# Shaping a minibinder's interface with a Nocardioides antitoxin protein

The starting design is an 89-residue helical minibinder. Its target is an antitoxin Xre/MbcA/ParS-like toxin-binding domain-containing protein from Nocardioides, and the sequence used here may be just one domain of it.

Target: MTGGQVHEMAEVVGPFWSEARAVAALGVSAETVASRRDSGTILALPTNDGVLVYPVDQFQKVGGGGDDVEVKPALLPFLRALRGFDPWAVAVLLHTPAPELDGATPLGWLSDGGAPDTLTRLGEVVAREWASSGPPSVGH

Starting design: SDEEFLKRKAAVVMVILRAKKRMVKKIAKKYGMDEEEAKKKVKKYIKKERKLARKMLKNNPELAELVKEIIEEEGDEFLLEEFEEILKE

Folding the sequences together gives this model.
């Protein structure tokens, strides 16, 4: 069995797709997914073995009734604001209540129809906090 | 590698501790209360995340040491107190 160890973090941020499943579900090439990782427009989590897994909660169905998905568009500015920080930290943040969101998690905020700009502002606040605190995370 | 993943786990614990700090500070300011009162109000909002952080730190003494070193380098007394409180249970 590949994919590295399942840790306590997976209970909070799962479920995950493999890269092959994410590529198929997005309907794009693996090269496009790699480009999106580099630009901060998809969240990928390296396991202990270095294999990438993709948290499913970032995706939504593309309109029109097909089976394809996209990263939630309202999430993109948040992910871009946090580009360069540890991706597991970002994933946990997506599941962590925030006072800026009236106690909702970022994902819950979007699911409840909360204003995307409020989430984007949280991402900017957190990015400044993380950049001004101790050593940056081990991500890229 | 195990060492790289240890640093990722440390980053996760720090996210949780910093989130609690930010929440306590904002609630204390919003309602004009001291931080100890605000901690009581915050308790239920981060129960799941606090449980995760505690489990990670208790299960891995090397992680606990790394997190403590990070907090001490930052000199953040709020985070140090919270780190110690999590380990008490």
């Amino acid at each position: 069995m590949t994919g590295g160890q399942v840790h306590e973090m997976a209970e909070v941020v799962g479920p995950f797709w493999s890269e092959a499943r994410a590529v198929a579900a997005l309907g794009v090439s693996a090269e496009t997914v790699a480009s999106r990782r580099d630009s901060g427009t998809i969240l990928a989590l390296p396991t202990n073995d270095g294999v990438l897994v993709y948290p499913v909660d970032q995706f939504q169905k593309v309109g029109g009734g097909g089976d394809d998905v996209e990263v939630k568009p309202a999430l993109l500015p948040f992910l871009r604001a946090l580009r360069g920080f540890d991706p597991w930290a970002v994933a946990v943040l997506l599941h962590t209540p925030a006072p800026e969101l009236d106690g909702a998690t970022p994902l819950g905020w979007l699911s409840d129809g909360g204003a995307p700009d409020t989430l984007t502002r949280l991402g900017e606040v957190v990015a400044r906090e993380w950049a001004s605190s101790g050593p940056p995370s081990v991500g890229h | 590698s195990d060492e790289e993943f240890l640093k990722r786990k440390a980053a996760v614990v720090m996210v949780i501790l910093r989130a609690k700090k930010r929440m306590v500070k904002k609630i204390a300011k919003k309602y004009g209360m001291d931080e100890e009162e605000a901690k009581k109000k915050v308790k239920k909002y981060i129960k799941k995340e606090r449980k995760l952080a505690r489990k990670m730190l208790k299960n891995n003494p090397e992680l606990a040491e790394l997190v403590k070193e990070i907090i001490e380098e930052e000199g953040d007394e709020f985070l140090l107190e919270e780190f110690e409180e999590i380990l008490k249970e």

The binder's first helix supplies most of the contacts. Its F5, V12, V15 and I16 lie along a largely nonpolar target surface that includes M9, W88, V92 and L93, while its R8, R22 and K26 pair with acidic target side chains. Helix 2 rests against target E8 to V12 and the loop at T96, and helix 3 reaches target S133 and G134.

All structures and outcomes described here are computed predictions, not measurements. Each variant changes the binder and is compared with the running best from which it is made, initially the starting design.

## Around target W88 and the S133 loop

For R8L, predicted binding to the target is lower. Binder R8, on helix 1, forms a salt bridge with target D86 and lies against P46, W88 and V138. Leucine still touches all of these but P46, yet it has no polar group to offer the aspartate, which is the likely cost. R8 stays.

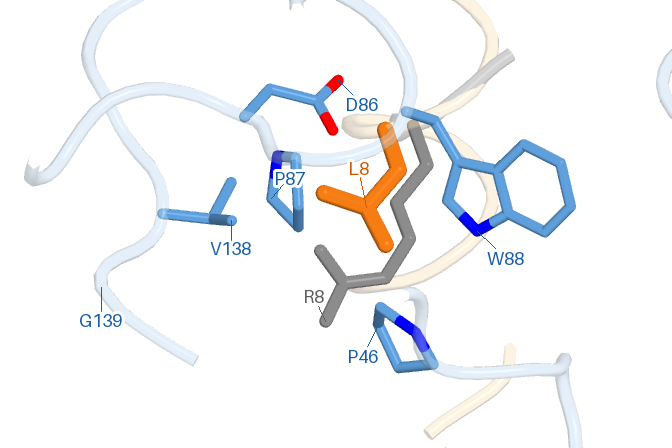
R8L beside target P46, D86, W88 and V138, with the old side chain in gray, the new one in orange and target residues in blue. Throughout, dashed lines are the polar contacts of just the one model drawn; some don't hold up in repeat predictions, and the text doesn't count them.

Upon F5Y, the complex is predicted to form less readily. Binder F5, early in helix 1, nestles among target M9, T47, N48 and W88. Tyrosine hydrogen bonds to the backbone of target Q5 but keeps only N48 of the old partners. The added hydroxyl seems to draw the ring out of its seat, and the change is dropped.

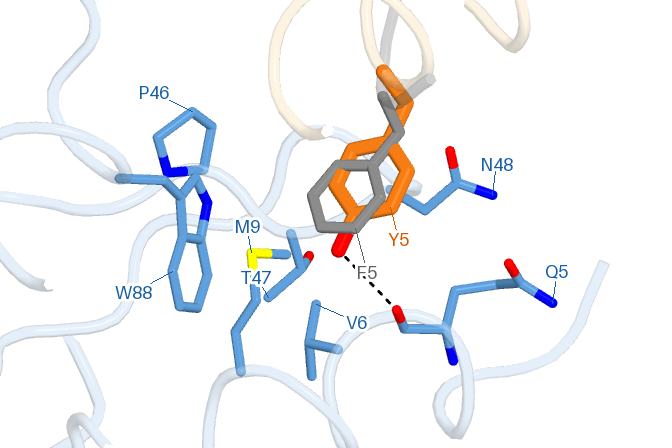
F5Y among target Q5, M9, T47, N48 and W88.

In the presence of E74M, modelled binding appears essentially unaffected. The glutamate on helix 3 touches target S133 and G134. Methionine keeps only S133, while binder R18 gains a contact with target W130. A nonpolar side chain brings no evident advantage at this loop, so E74 remains.

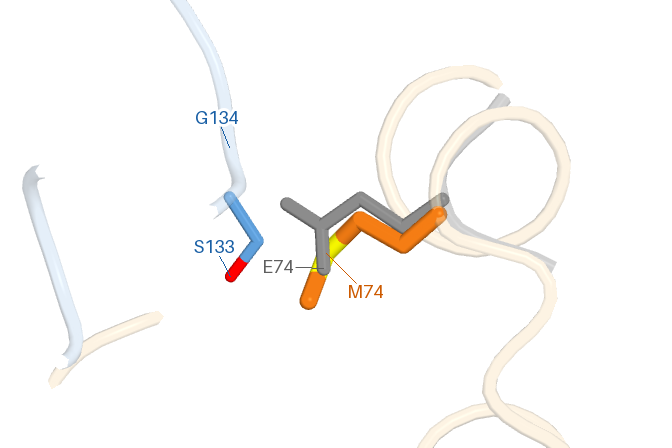
E74M next to target S133 and G134.

In the variant combining F5T and V12W, the binder's predicted hold on the target is far weaker. Both original helix 1 residues touch target M9 and W88, and binder V12 also meets target V92. The variant cannot be placed reliably on the target, so it has no new contacts to interpret. Threonine may leave a gap and tryptophan may crowd a tight site, but their effects cannot be separated. Neither is kept.

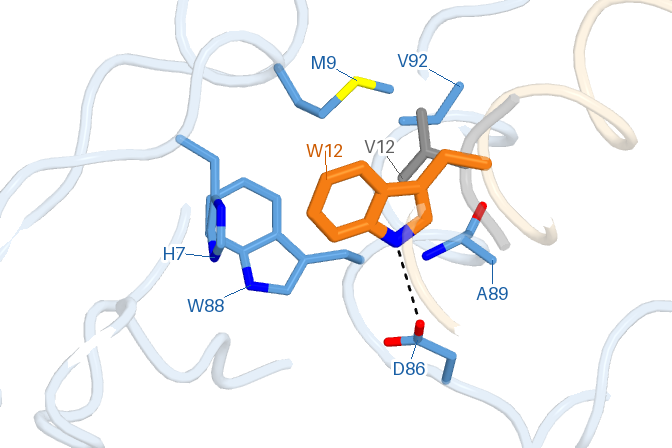
V12W with target M9, W88, A89 and V92.

## The target's first helix and the surface around P99

For M56L, computed binding is higher, and this variant becomes the running best. Methionine on helix 2 rests on target M9, whereas leucine only grazes target Q5 and E8. Elsewhere, binder V15 gains a contact with target V92. The local contacts do not explain the gain, though the branched, less flexible leucine may help the helices settle against the target.

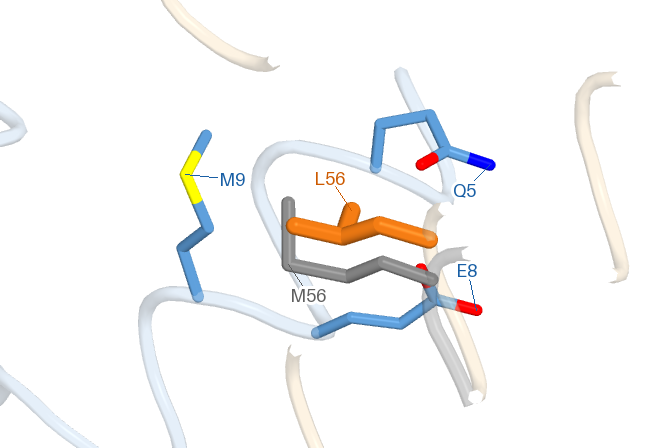
M56L near target Q5, E8 and M9.

Upon R22S, the complex is expected to form less readily. From helix 1, binder R22 makes salt bridges to both target E100 and E129. Serine is short and neutral and merely brushes target P99 and E100, and binder R18 also loses touch with target E129. This acidic pair appears to need the reach and charge of arginine, which is retained.

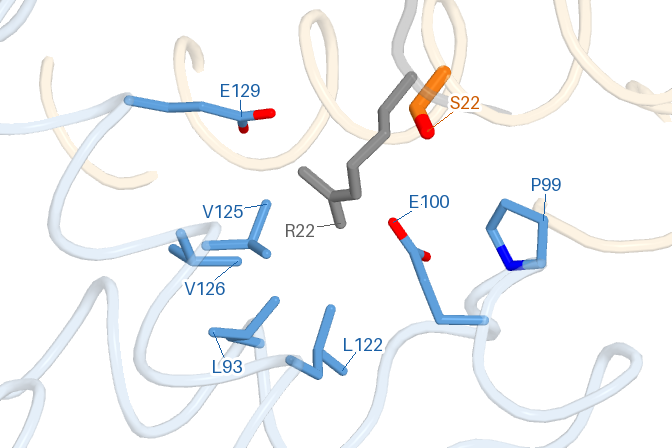
R22S facing target P99, E100 and E129.

With K9R present, predicted binding appears greatly diminished. Binder K9, on helix 1, touches target Q5. Arginine keeps that contact and adds target M9, but binder F5 loses its contacts with target V6, M9 and T47. The broader arginine probably competes with the ring for space, showing how a change that preserves charge can still disturb a neighbour. K9 stays.

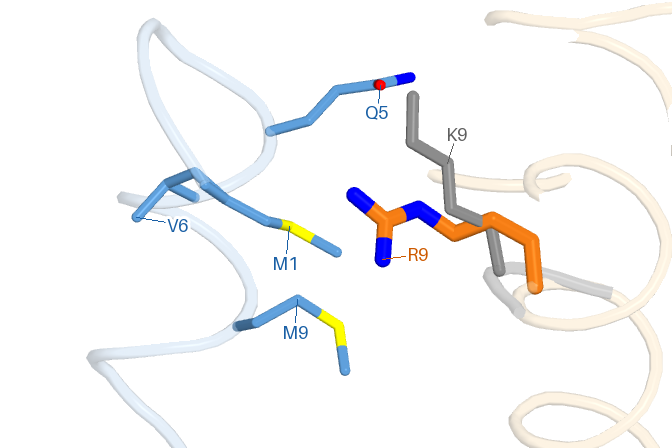
K9R beside target Q5, V6 and M9.

In the K55N variant, the binder's modelled hold is about the same. The lysine on helix 2 forms a salt bridge with target E11, while asparagine hardly reaches target E8, and binder V15 slips from target V92. That salt bridge seems to be worth little, as is common where water competes for the charges. The running best keeps K55.

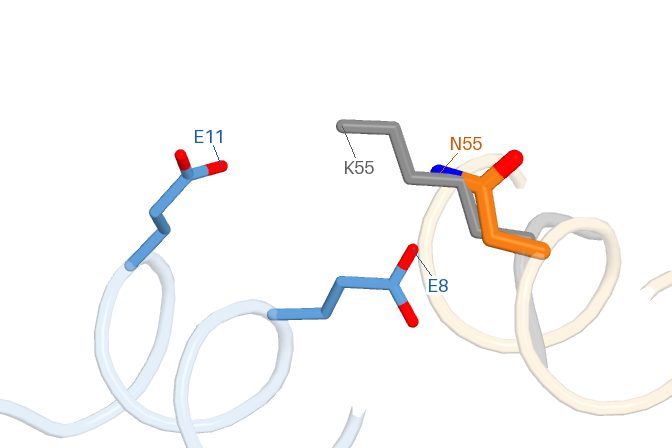
K55N near target E8 and E11.

For E49Q, predicted binding is higher. The glutamate on helix 2 rests against target T96. Glutamine preserves this contact and adds a hydrogen bond to the backbone of target H95. The two side chains are nearly the same size, but an amide can donate a hydrogen bond and costs less to bury than a carboxylate, and either property could account for the gain. E49Q joins M56L in the running best.

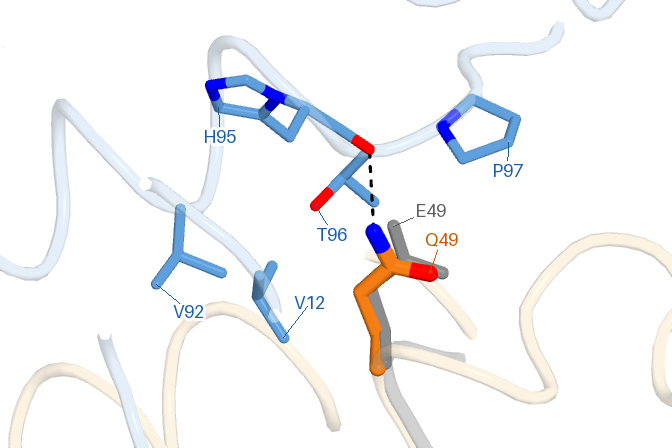
E49Q against target H95, T96 and P97.

## Helix 1 and the loops at target N48, D86 and S133

Upon F5M, the modelled complex forms less readily. In the running best, binder F5 contacts target V6, M9, T47, N48 and W88. Methionine holds on to N48 alone, and a backbone hydrogen bond between binder S1 and target N48 disappears. In this design the flexible chain apparently fills the site less well than the flat ring, so F5 is kept.

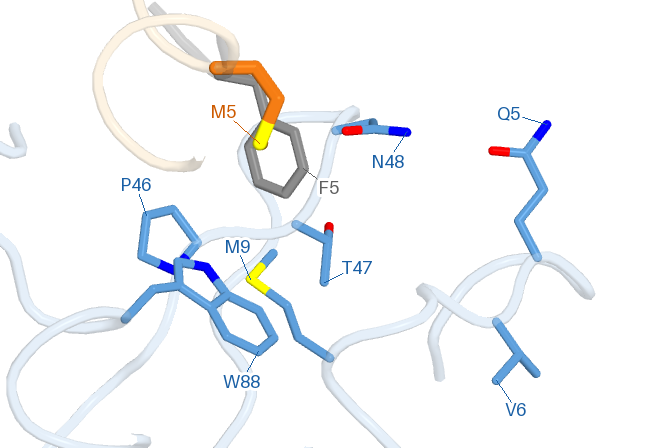
F5M among target V6, M9, T47, N48 and W88.

In the presence of A11L and D34N, computed binding appears sharply diminished. Binder A11, on helix 1, sits against target D86, and leucine extends this contact to target P135. Meanwhile binder S1, K9 and V15 lose their respective contacts with target N48, Q5 and V92. Binder position 34 lies in a loop and makes no lasting contact in either form. The scattered losses suggest that leucine wedges helix 1 away, although an effect of D34N cannot be excluded. Both are discarded.

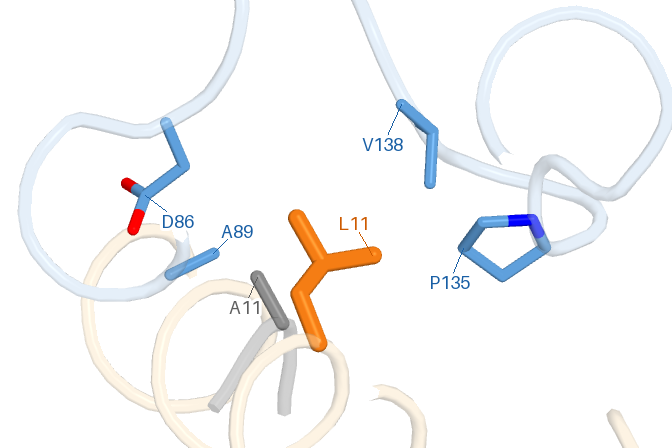
A11L with target D86, A89, P135 and V138.

In the D2N variant, the predicted hold on the target is effectively unchanged. Binder D2, at the start of helix 1, only skims target N48 in the running best, while asparagine hydrogen bonds to it. A bond at an exposed helix end may do little more than replace one to water. D2N is not carried forward.

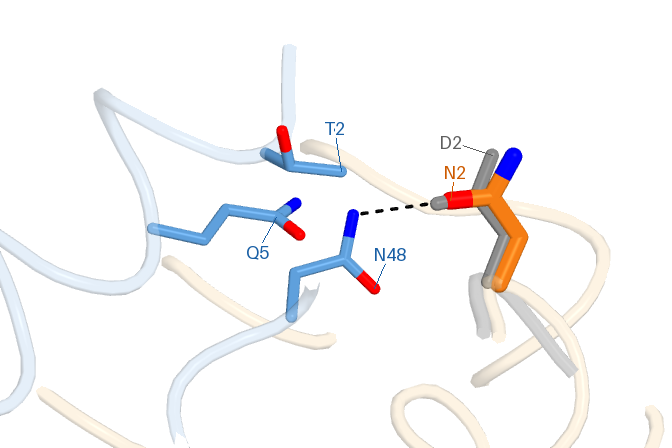
D2N near target T2, Q5 and N48.

For R18K, modelled binding is steady. Arginine on helix 1 lies against target E129, whereas lysine hydrogen bonds to the backbone and side chain of target S133. One polar interaction seems to make up for another, and R18 remains.

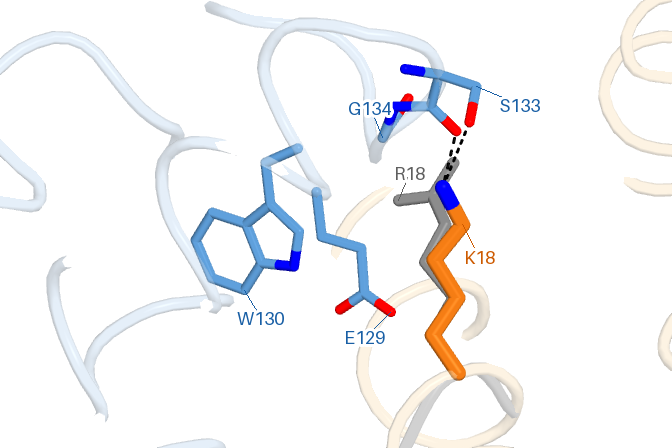
R18K beside target E129, W130 and S133.

## Helix 2 and the target's acidic residues

Upon K48R, the complex is predicted to form about as readily. The lysine on helix 2 leans on target V12, and arginine exchanges this for a hydrogen bond to the backbone of target E11. The trade appears even, so K48 stays.

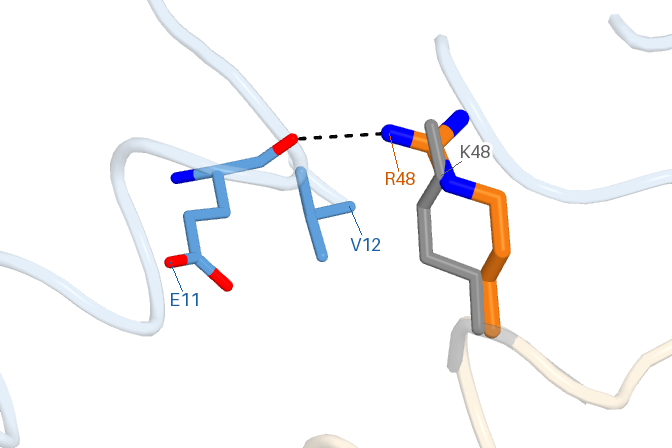
K48R next to target E11 and V12.

With K55H present, computed binding appears unaffected. Histidine gives up the lysine's salt bridge to target E11 and settles against target E8, which loses its hydrogen bond from binder N59. As with asparagine, the inference is that this edge of the interface does not depend on a positive charge at position 55. The running best is unchanged.

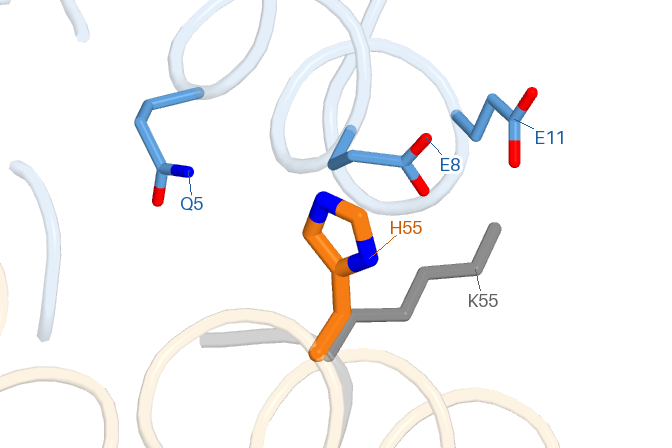
K55H with target Q5, E8 and E11.

In the variant combining R8S and Y45M, the binder's predicted hold is stronger, and both changes enter the running best. Serine replaces the arginine's salt bridge to target D86 with a hydrogen bond, keeping contact with target W88 but not P46. On helix 2, tyrosine grazes target P97, and methionine lightly touches both P97 and G103. Next to it, binder I46 gains a contact with target P97.

Neither change is tested alone, so the credit belongs to the pair. Still, the comparison with R8L is useful: arginine and serine both give target D86 a polar partner, and leucine does not. Polarity may matter more at this position than length or charge.

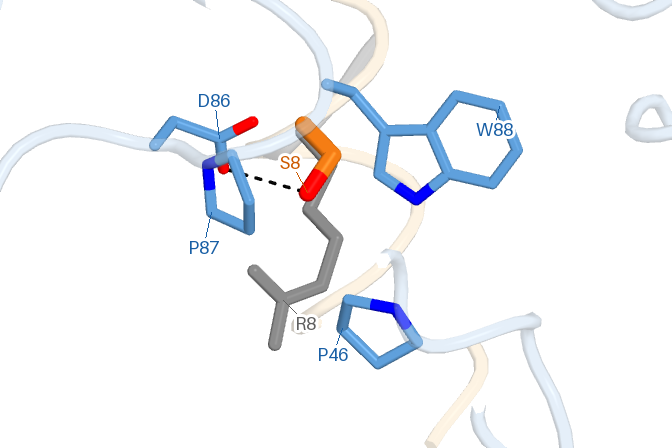
R8S beside target P46, D86, P87 and W88.

## Contacts across the binder's three helices

For Q49S, predicted binding is steady. Serine trades the glutamine's bond to the target H95 backbone for one to target T96. Binder K9, R18 and I46 gain contacts with target M9, S133 and T96 respectively, while binder V15 loses target V92. Since both neutral residues serve, the earlier gain may reflect removing the charge or forming a hydrogen bond somewhere on this loop, rather than to H95 in particular. Q49 is retained.

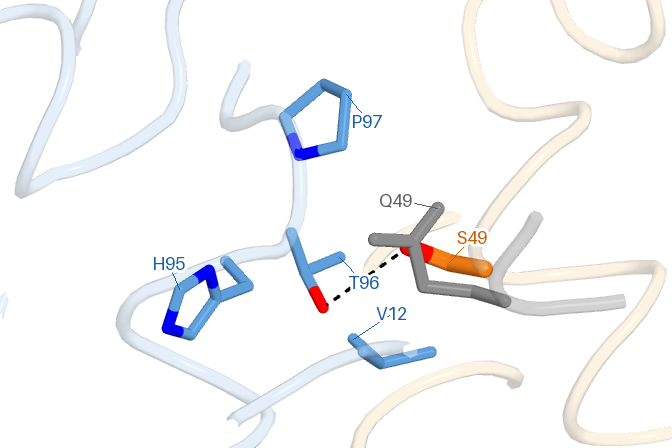
Q49S against target H95, T96 and P97.

Upon K55I together with E74Q, the complex is expected to form about as readily. Isoleucine exchanges the salt bridge to target E11 for contact with target E8, which again loses its bond to binder N59. Glutamine shifts the helix 3 hydrogen bond from the backbone of target G134 to that of S133, and binder I70 picks up target P136. The result fits the tolerance already seen at both positions, and neither change is adopted.

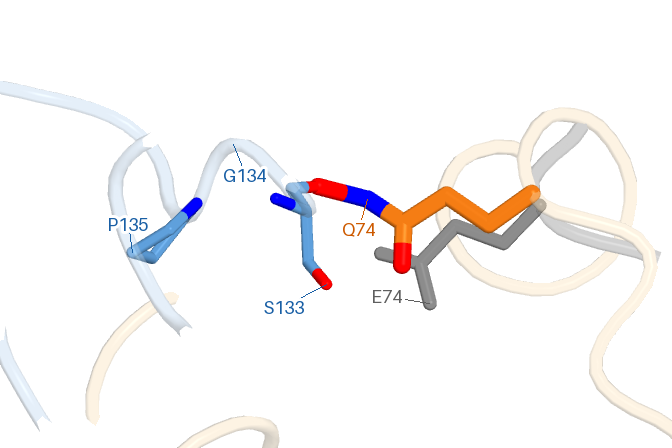
E74Q near target S133, G134 and P135.

In the presence of F5M and I70V, modelled binding appears largely unaffected. Methionine keeps the ring's contacts with target T47, N48 and W88 but gives up Q5, V6 and M9. On helix 3, the shorter valine loses the isoleucine's contact with target P135, and binder I46 parts from target P97. Methionine occupies more of the site than in the earlier F5M variant, which may be why it is tolerated here. Whether that owes to I70V or to the intervening R8S and Y45M is unresolved. The running best keeps F5 and I70.

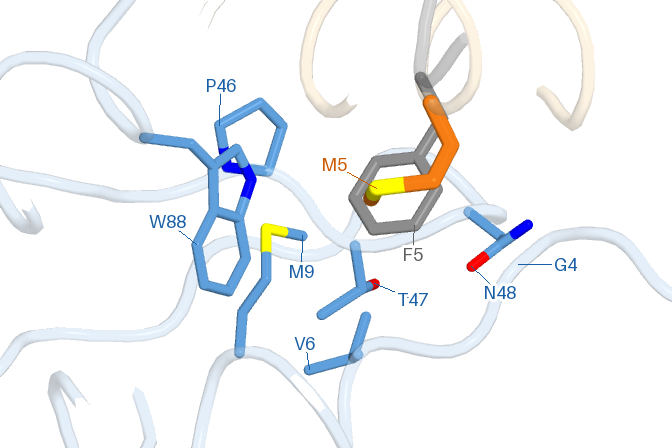
F5M with target V6, M9, T47, N48 and W88.

## The whole interface

The overall best design carries R8S, Y45M, E49Q and M56L. Its predicted binding is far better than that of the starting design, and its interface is modelled with confidence.

Final design: SDEEFLKSKAAVVMVILRAKKRMVKKIAKKYGMDEEEAKKKVKKMIKKQRKLARKLLKNNPELAELVKEIIEEEGDEFLLEEFEEILKE

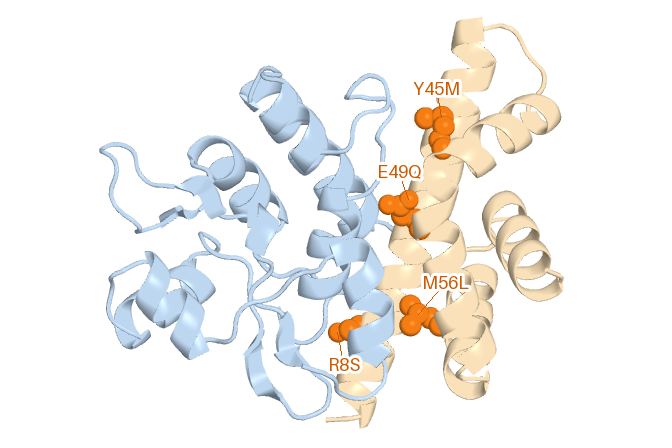
The final complex, with the target in pale blue, the binder in pale orange and the side chains that differ from the start as orange spheres.

The predictions favor a binder whose first helix lays closely fitting nonpolar side chains, F5, V12, V15 and I16, along the target surface around M9, W88, V92 and L93. Phenylalanine is the most dependable residue tried at position 5, with methionine matching it in only one setting. On helix 2, binder L52 extends the packing to target V12, and leucine is preferred to methionine at position 56 despite making little direct contact.

Around this core, the predictions favor well-matched polar groups: arginine at binder position 22 to bridge target E100 and E129, a polar partner for target D86 at position 8 (best as serine accompanied by Y45M), and a neutral hydrogen-bonding residue, glutamine or serine, at position 49. Binder positions 2, 18, 48, 55 and 74 accept the substitutions tried without a clear predicted gain or loss.

The changes to avoid, on these predictions, are those that strip target D86 or the E100 and E129 pair of their polar partners, and those that add bulk along the close-fitting face of helix 1. That means tyrosine at position 5, arginine at 9, and probably large residues at 11 and 12, which are tested only alongside other changes. A new contact in this region appears to be a poor bargain whenever it unseats the packing already there.